# Fitting a nanobody to a site of rings and hydroxyls

How do you bind a surface that mixes large aromatic rings with small hydroxyl groups and exposed backbone? The rings offer nonpolar contact, but a polar group that loses its water needs a new partner. That is the problem posed by our target, a flavodoxin-like domain-containing protein from Lactobacillales.

The target sequence: MADEGSLIIYFSLTGNTKSAAEKLQKKTGAAIYQLQPEKPYPTDYNGIVAAGEKEKDNQIHPKLGGNLPDFNQYSKIYVGYPTWWSQPPMIIHSLFEQGNFTGKEVVAFSTSASTPLADTVDVIQKLAKENGATFVVE

The starting nanobody: QVQLVETGGGLVQAGGSLRLSCATSGFTVRLVGMGWYRQAPGKERELVASISKYGSTNYADSVKGRFTISRDNAKNTISLEMNSLKPDDTAVYYCNILGGPQDELNNWGQGTQVTVSS

The two are predicted to dock like this:
């Protein structure tokens, strides 16, 4: 019987979530993939605020750069994100729109200095349910 | 580079008042929501007051009616007016972003000590 394996998919802008994803990869041996937007975010803080707020307020789900890996061989998808406005950034919505999450377990992890993962889970739980996945707290 | 510098703490008798200030640089405070947090020895840091970019405020029950958060966008500062201070308010006080891309501001300031004697 083939090992079902796990996949880590994450977005990271300034590296905090990348570091968390790499620690999780070392612990689990999971495959790993970094989301990129087709159009990069600004690099200055005020620019990040303006771009992220526009996406949030207008429900703009940015176009993904590149192609997502094939989900078929994975039973568990770790979804990692920085906390923006106490929720996942809008690019995480783009992930759920483009990926095939049907029948998968979704486990979230997030990074923030001031906002715990628990504050962000309502959004990620809803995205998982709407896309045929089971949200699992670990 | 982003910096948060808290000032205005000190030693005060119960029932007294203090005004804390948070000087920010590296971002424009007008664009974000901000919060004041406190941490007593051996305890987790807790949010005590917040203010949105539009001026809407929220307070922890333990400080409601005694503390007032405000913003001065021209000076790029956030303030916390603390009245009717109690010994239980003794803590190090910190400011940080609450309504914005919080993860992309990854530092706390040194904080400012508030000590309330009975």
């Amino acid at each position: 019987m083939a090992d079902e394996g796990s996949l880590i998919i994450y977005f990271s802008l300034t590296g905090n979530t990348k570091s968390a994803a790499e620690k999780l990869q070392k612990k689990t041996g999971a495959a790993i993939y970094q989301l990129q937007p087709e159009k990069p975010y600004p690099t200055d803080y005020n620019g990040i605020v303006a771009a992220g707020e526009k996406e949030k307020d207008n429900q703009i789900h940015p176009k993904l750069g590149g192609n997502l890996p094939d989900f078929n061989q994975y039973s568990k998808i770790y979804v990692g994100y920085p906390t923006w406005w106490s929720q996942p950034p809008m690019i995480i919505h783009s992930l759920f729109e483009q990926g095939n999450f049907t029948g998968k377990e979704v486990v979230a992890f997030s990074t923030s200095a001031s906002t715990p993962l628990a504050d962000t889970v309502d959004v990620i739980q809803k995205l998982a349910k709407e896309n045929g996945a089971t949200f699992v707290v670990e | 580079q982003v910096q948060l510098v808290e000032t205005g703490g000190g030693l005060v008798q119960a029932g007294g008042s203090l005004r804390l200030s948070c000087a920010t640089s590296g971002f424009t405070v007008r664009l974000v929501g901000m919060g004041w947090y406190r941490q007593a020895p051996g305890k987790e840091r807790e949010l005590v007051a917040s203010i949105s970019k539009y001026g809407s405020t929220n307070y922890a029950d333990s400080v409601k009616g005694r503390f007032t958060i405000s913003r001065d966008n021209a000076k790029n500062t956030i303030s916390l007016e603390m009245n009717s201070l109690k010994p239980d308010d003794t803590a190090v006080y910190y400011c940080n972003i609450l309504g914005g891309p919080q993860d992309e501001l990854n530092n706390w300031g040194q904080g400012t000590q508030v000590t309330v004697s009975s």

Every structure and every effect on binding here comes from computation, not experiment. Residues are numbered sequentially along each chain, without an antibody scheme. Each variant mutates the best nanobody so far, which we call the template.

## CDR3 and CDR1 around target Y45

We begin in CDR3 with G99L, E104Y and N106D. The G99 backbone hydrogen-bonds to target W85, E104 to target T14 and W84, and N106 to target N16.

This variant is predicted to stabilize the complex greatly, and becomes the template. L99 keeps the backbone bond, Y104 rests against target T14 and Y45 without the glutamate's bonds, and D106 has no steady partner. Binder Y37 and Q102 gain hydrogen bonds, so the interface may settle differently, but we cannot credit any single mutation.

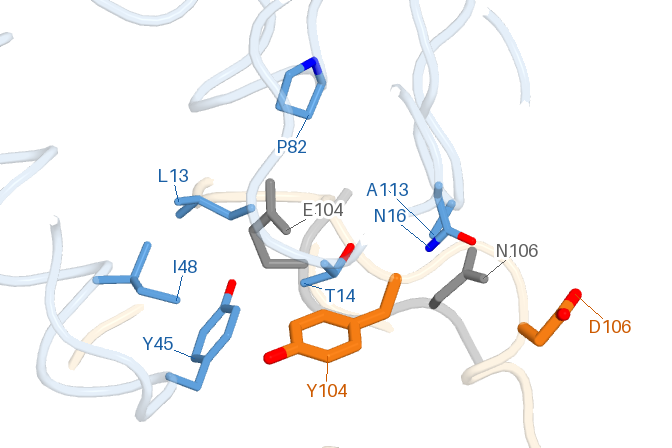
E104Y and N106D near target T14, N16 and Y45, with old side chains gray, new ones orange and target residues blue. Only one of the repeated predictions is pictured each time, with dashes for its possible hydrogen bonds; the discussion ignores those that don't recur across predictions.

Next come T28P and L105Y. T28, in CDR1, hydrogen-bonds to target N46, while L105 lies against target N16, T111 and S112.

The prediction is strong destabilization. P28 shifts to target Y45, and Y105 only grazes target A113. Proline has neither a hydroxyl nor a backbone NH, so lost bonds may compound the lost packing.

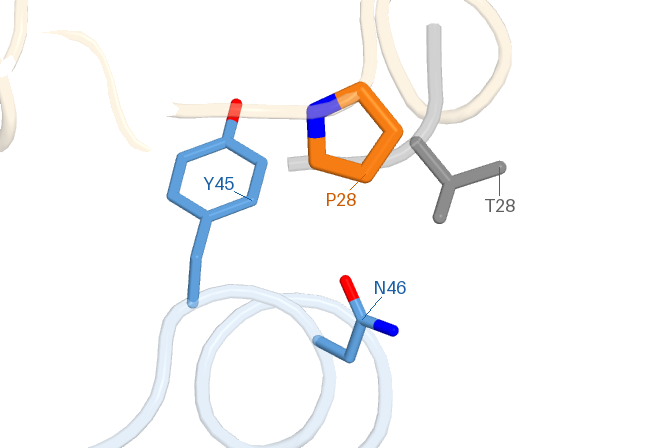
T28P beside target Y45 and N46.

What about F27S with I97G? Both original side chains touch target Y45, and the I97 backbone bonds to target S114.

The pair is predicted to destabilize the complex severely, and no reliable pose emerges. Stripping nonpolar cover from that tyrosine is a plausible cause.

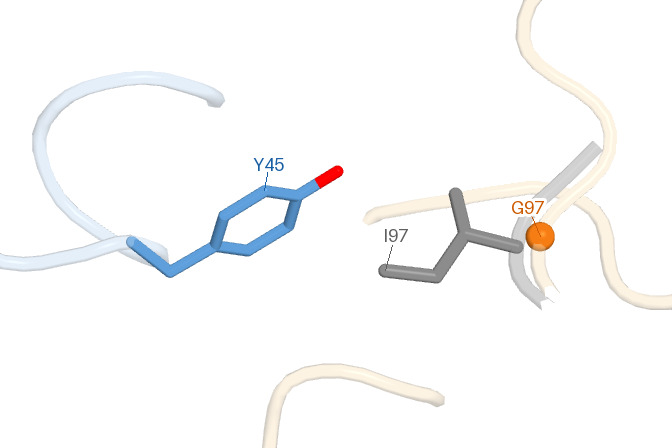
I97G near target Y45, overlaid on the template's pose.

Now take I97L, L99V and D103N. I97 contacts target Y45, the L99 backbone bonds to target W85, and D103 bonds to target T14, N16 and W84.

These conservative mutations bring a large predicted loss of stability. N103 keeps those bonds, but L97 leaves target Y45, and V99 trades its backbone bond for packing. Altered side-chain branching may unsettle the loop.

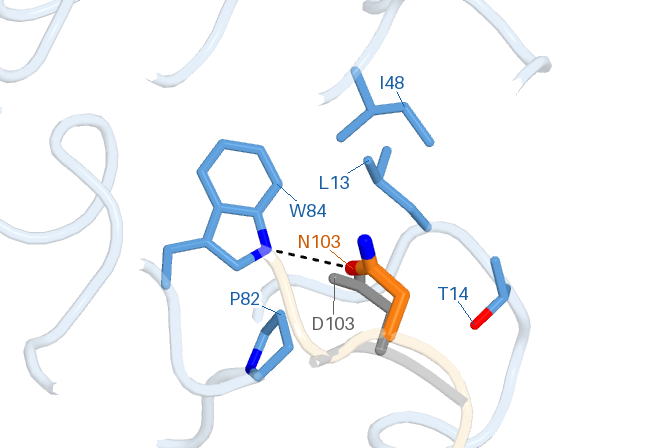
D103N among target L13, T14, P82 and W84.

## The surface near target W85 and S114

Consider L98Q and L99Y. L98 only brushes target S114, and L99 meets target W85 through its backbone.

Together they are predicted to stabilize the complex, and we carry both forward. Q98 remains peripheral, while Y99 packs against target W85 in place of the backbone bond. Aromatic contact is the likelier explanation, although the mutations are not tested separately.

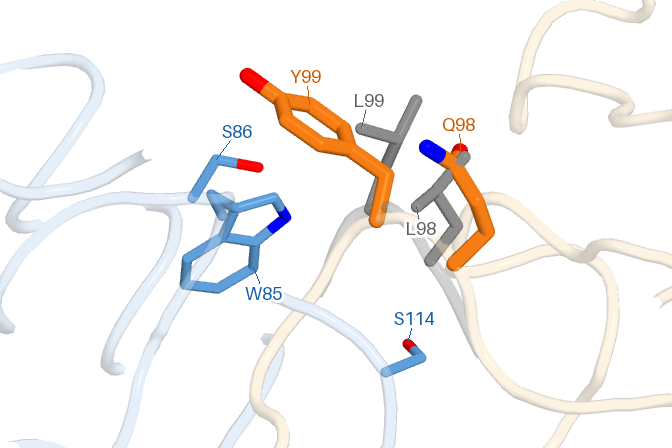
L99Y and L98Q beside target W85, S86 and S114.

The next variant combines F27N and Q98K. F27 leans on target Y45, and Q98 skims target S114 and T115.

Predicted stability falls sharply. Both new residues make only glancing contact, and binder T28 loses its bonds to target N46. Perhaps the phenyl ring helps hold CDR1 in position.

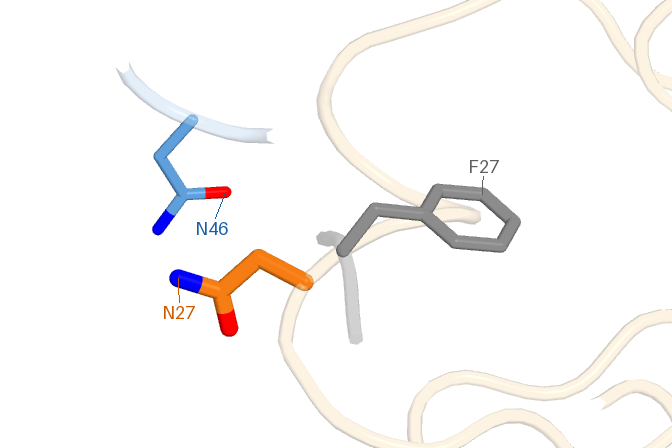
F27N near target N46, with the template overlaid on the new pose.

We turn to G100L and Q102N. G100 pairs backbone to backbone with target W85. Q102 does likewise with target T83, and also bonds to target S114 and T115.

The complex is predicted to be greatly destabilized, with no dependable pose. Leucine may crowd the loop, and the shorter amide may miss its partners.

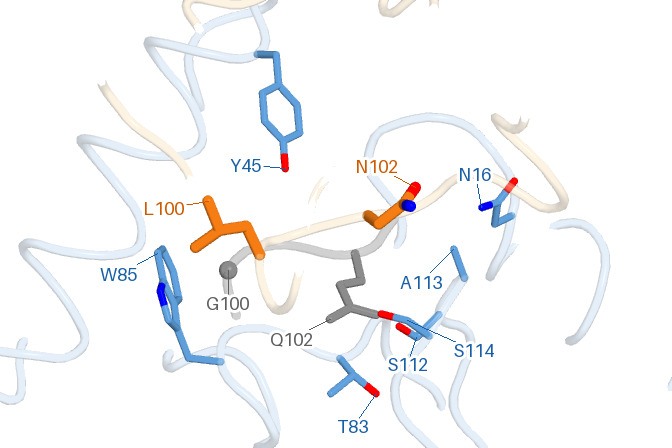
Q102N and G100L near target T83, W85 and S114.

## The pocket at target T14 and W84, and its surroundings

Here we make D103G and Y104E. D103 packs against target T14, P82 and W84, bonding to the tryptophan, while Y104 touches target T14 and Y45.

The calculation predicts a more stable complex, so this is our new template. G103 makes backbone bonds to target N16 and T83, and the restored E104 bonds to target T14 and W84. Glycine may let glutamate occupy the pocket without a competing negative charge next door. Notice that membership in a successful combination does not prove E104Y helpful by itself.

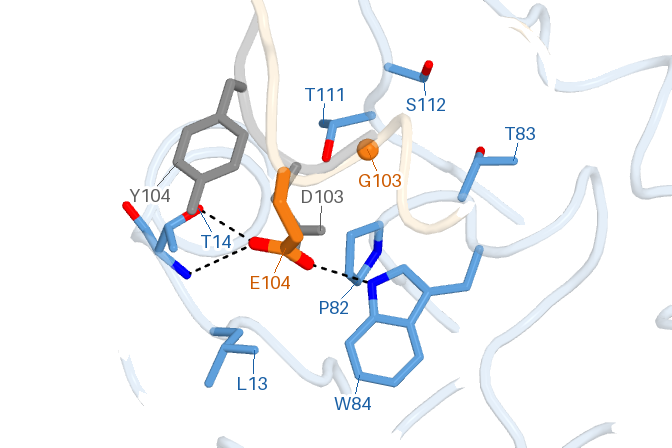
Y104E and D103G among target T14, P82, T83 and W84.

Now try E104H, D106K and N107I. E104 holds the bonds just described, D106 now contacts target N16 and the A113 backbone, and N107 hardly reaches target A113.

Strong destabilization is predicted, and the binder cannot be placed confidently. Losing both carboxylates may break their hydrogen bonds.

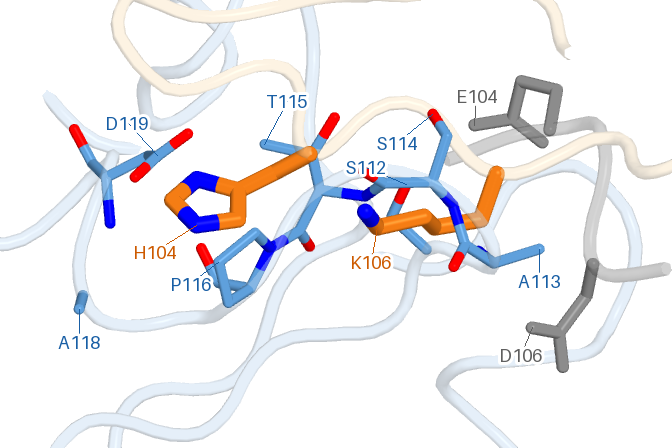
E104H and D106K overlaid on the template's pose, with target S112, A113 and D119.

F27L, V32I and I97Y alter the neighboring nonpolar patch, where F27 and I97 meet target Y45 and V32 meets target V49.

This set is predicted to destabilize the complex substantially. All three positions keep their partners, so the contacts offer little explanation.

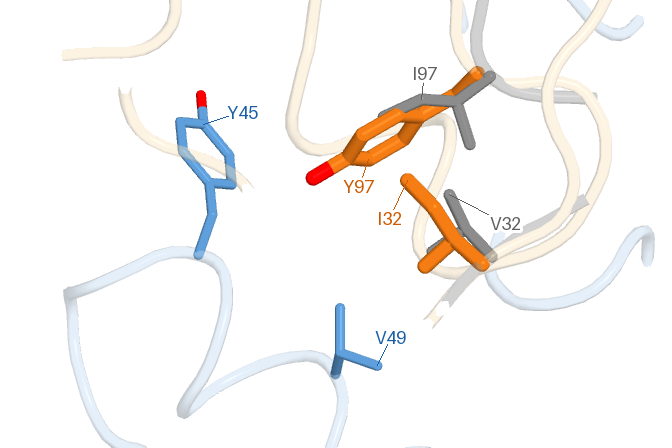
I97Y and V32I beside target Y45 and V49.

## The CDR3 tip and neighboring CDR1

Take G100R with P101G. G100 bonds to the target W85 backbone, and P101 nestles among target Y45, I48, V49, W84 and W85.

The modelled complex is far less stable and has no trustworthy pose. Glycine probably cannot replace proline's packing and rigidity, and arginine may not fit.

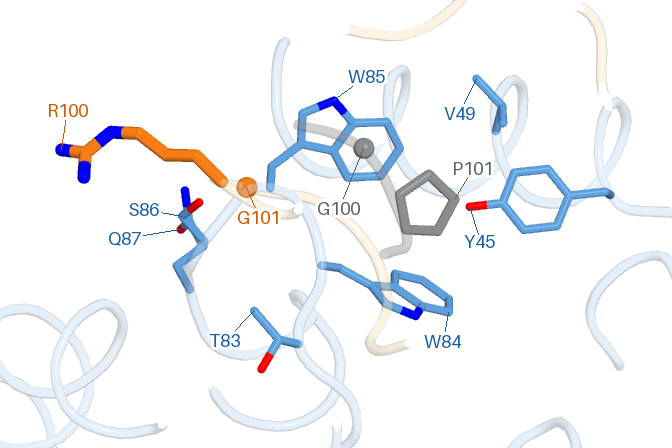
P101G and G100R overlaid on the template's pose, near target Y45, W84 and W85.

Another pairing is P101D and E104V. P101 fills that same cluster, while E104 bonds to target T14 and W84.

We get a large predicted destabilization, and the pose is again uncertain. The likely trouble is a charge among nonpolar groups, along with a valine where hydrogen bonds were made.

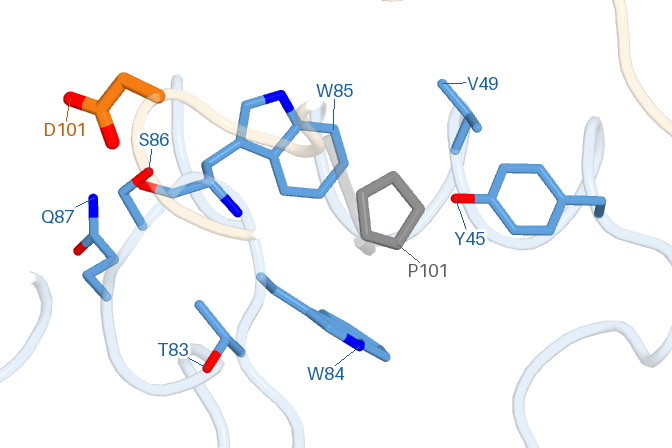
P101D overlaid on the template's pose, among target Y45, V49, W84 and W85.

What happens with F27Y and G103R? F27 touches target Y45, and the G103 backbone bonds to target N16 and T83.

They are predicted to destabilize the complex markedly. Y27 keeps its contact, but R103 loses those bonds and merely brushes target S112 and A113. Arginine may be too bulky here.

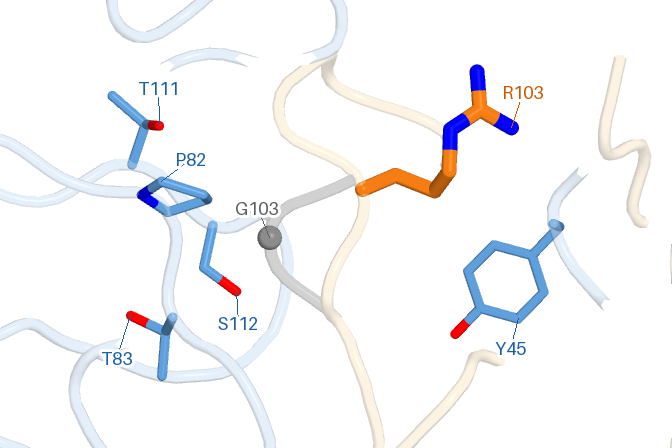
G103R near target P82, T83, T111 and S112.

Next are G26Y and Q102R. G26 scarcely meets target Y45, while Q102 bonds to target T83, W85, S86 and T115.

Predicted stability drops, though less steeply than in the previous variant. Y26 packs against target Y45 as binder F27 and I97 lose it. R102 exchanges target W85 and S86 for S114. The new contacts may simply displace better ones.

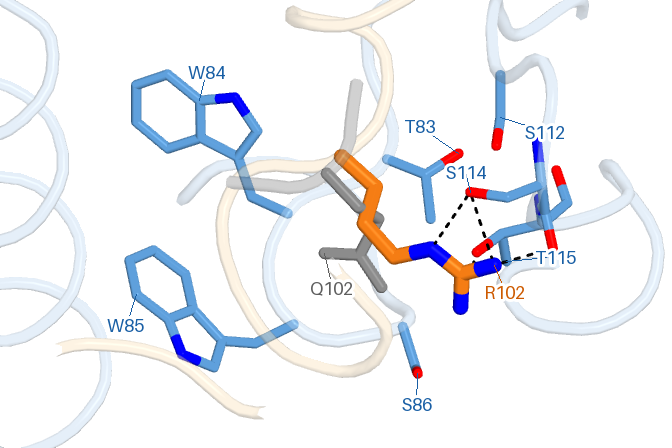
Q102R among target T83, S86, S114 and T115.

Then we have Q98H, Y99M and G100M. Q98 grazes target S86, S114 and T115, Y99 lies against target W85 and S86, and G100 bonds to the target W85 backbone.

The result is a much less stable predicted complex. H98 has no steady contact, M99 trades packing for a backbone bond, and M100 does the reverse. Binder P101 also stops packing against target Y45, which suggests a displaced tip.

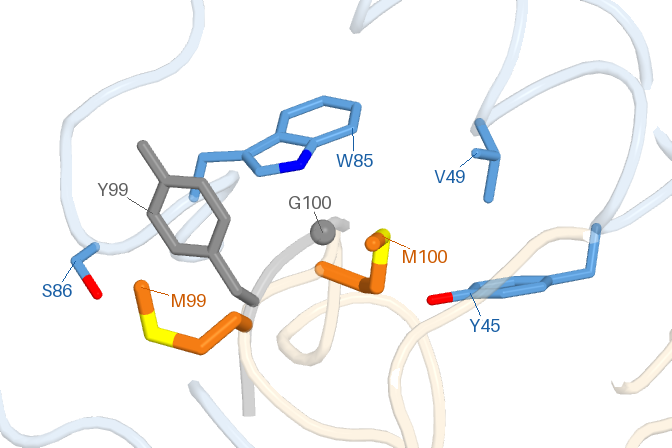
G100M and Y99M near target Y45, W85 and S86.

Consider F27W with G100I, where F27 rests on target Y45 and G100 pairs with target W85.

This variant is predicted to destabilize the complex heavily, leaving no credible pose. As with the other replacements of G100, a side chain may distort the turn, though each comes with another mutation.

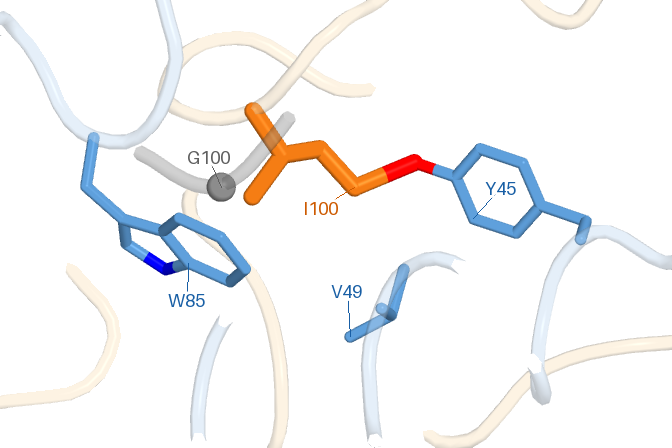
G100I near target Y45, V49 and W85.

## The whole interface

The best design is the template established by D103G and Y104E. It differs from the start by L98Q, G99Y, D103G and N106D, and is predicted to form a far more stable complex, with a confidently modelled interface.

Its sequence: QVQLVETGGGLVQAGGSLRLSCATSGFTVRLVGMGWYRQAPGKERELVASISKYGSTNYADSVKGRFTISRDNAKNTISLEMNSLKPDDTAVYYCNIQYGPQGELDNWGQGTQVTVSS

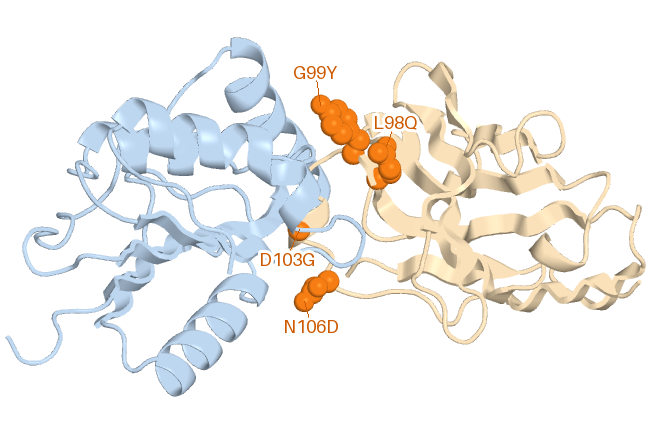
The final complex, with the target pale blue, the binder pale orange and side chains that differ from the start as orange spheres.

So what does this target want? The predictions favor a compact CDR3 tip, with glycines at 100 and 103 bonding to the target's backbone and P101 filling its aromatic cluster. Its polar groups are best served by glutamine at binder 102, reaching target S86 and T115, and glutamate at 104, reaching target T14 and W84.

Around that core, the predictions favor Y99 against target W85, F27 and I97 against target Y45, and the T28 hydroxyl at target N46. V32 covers target V49, and K53 forms a salt bridge with target E53.

Since the mutations come in groups, these preferences remain inferences. With that caution, the predictions argue against bulk at binder 100 or 103, against replacing P101, and against reshaping the side chains around target Y45, even conservatively.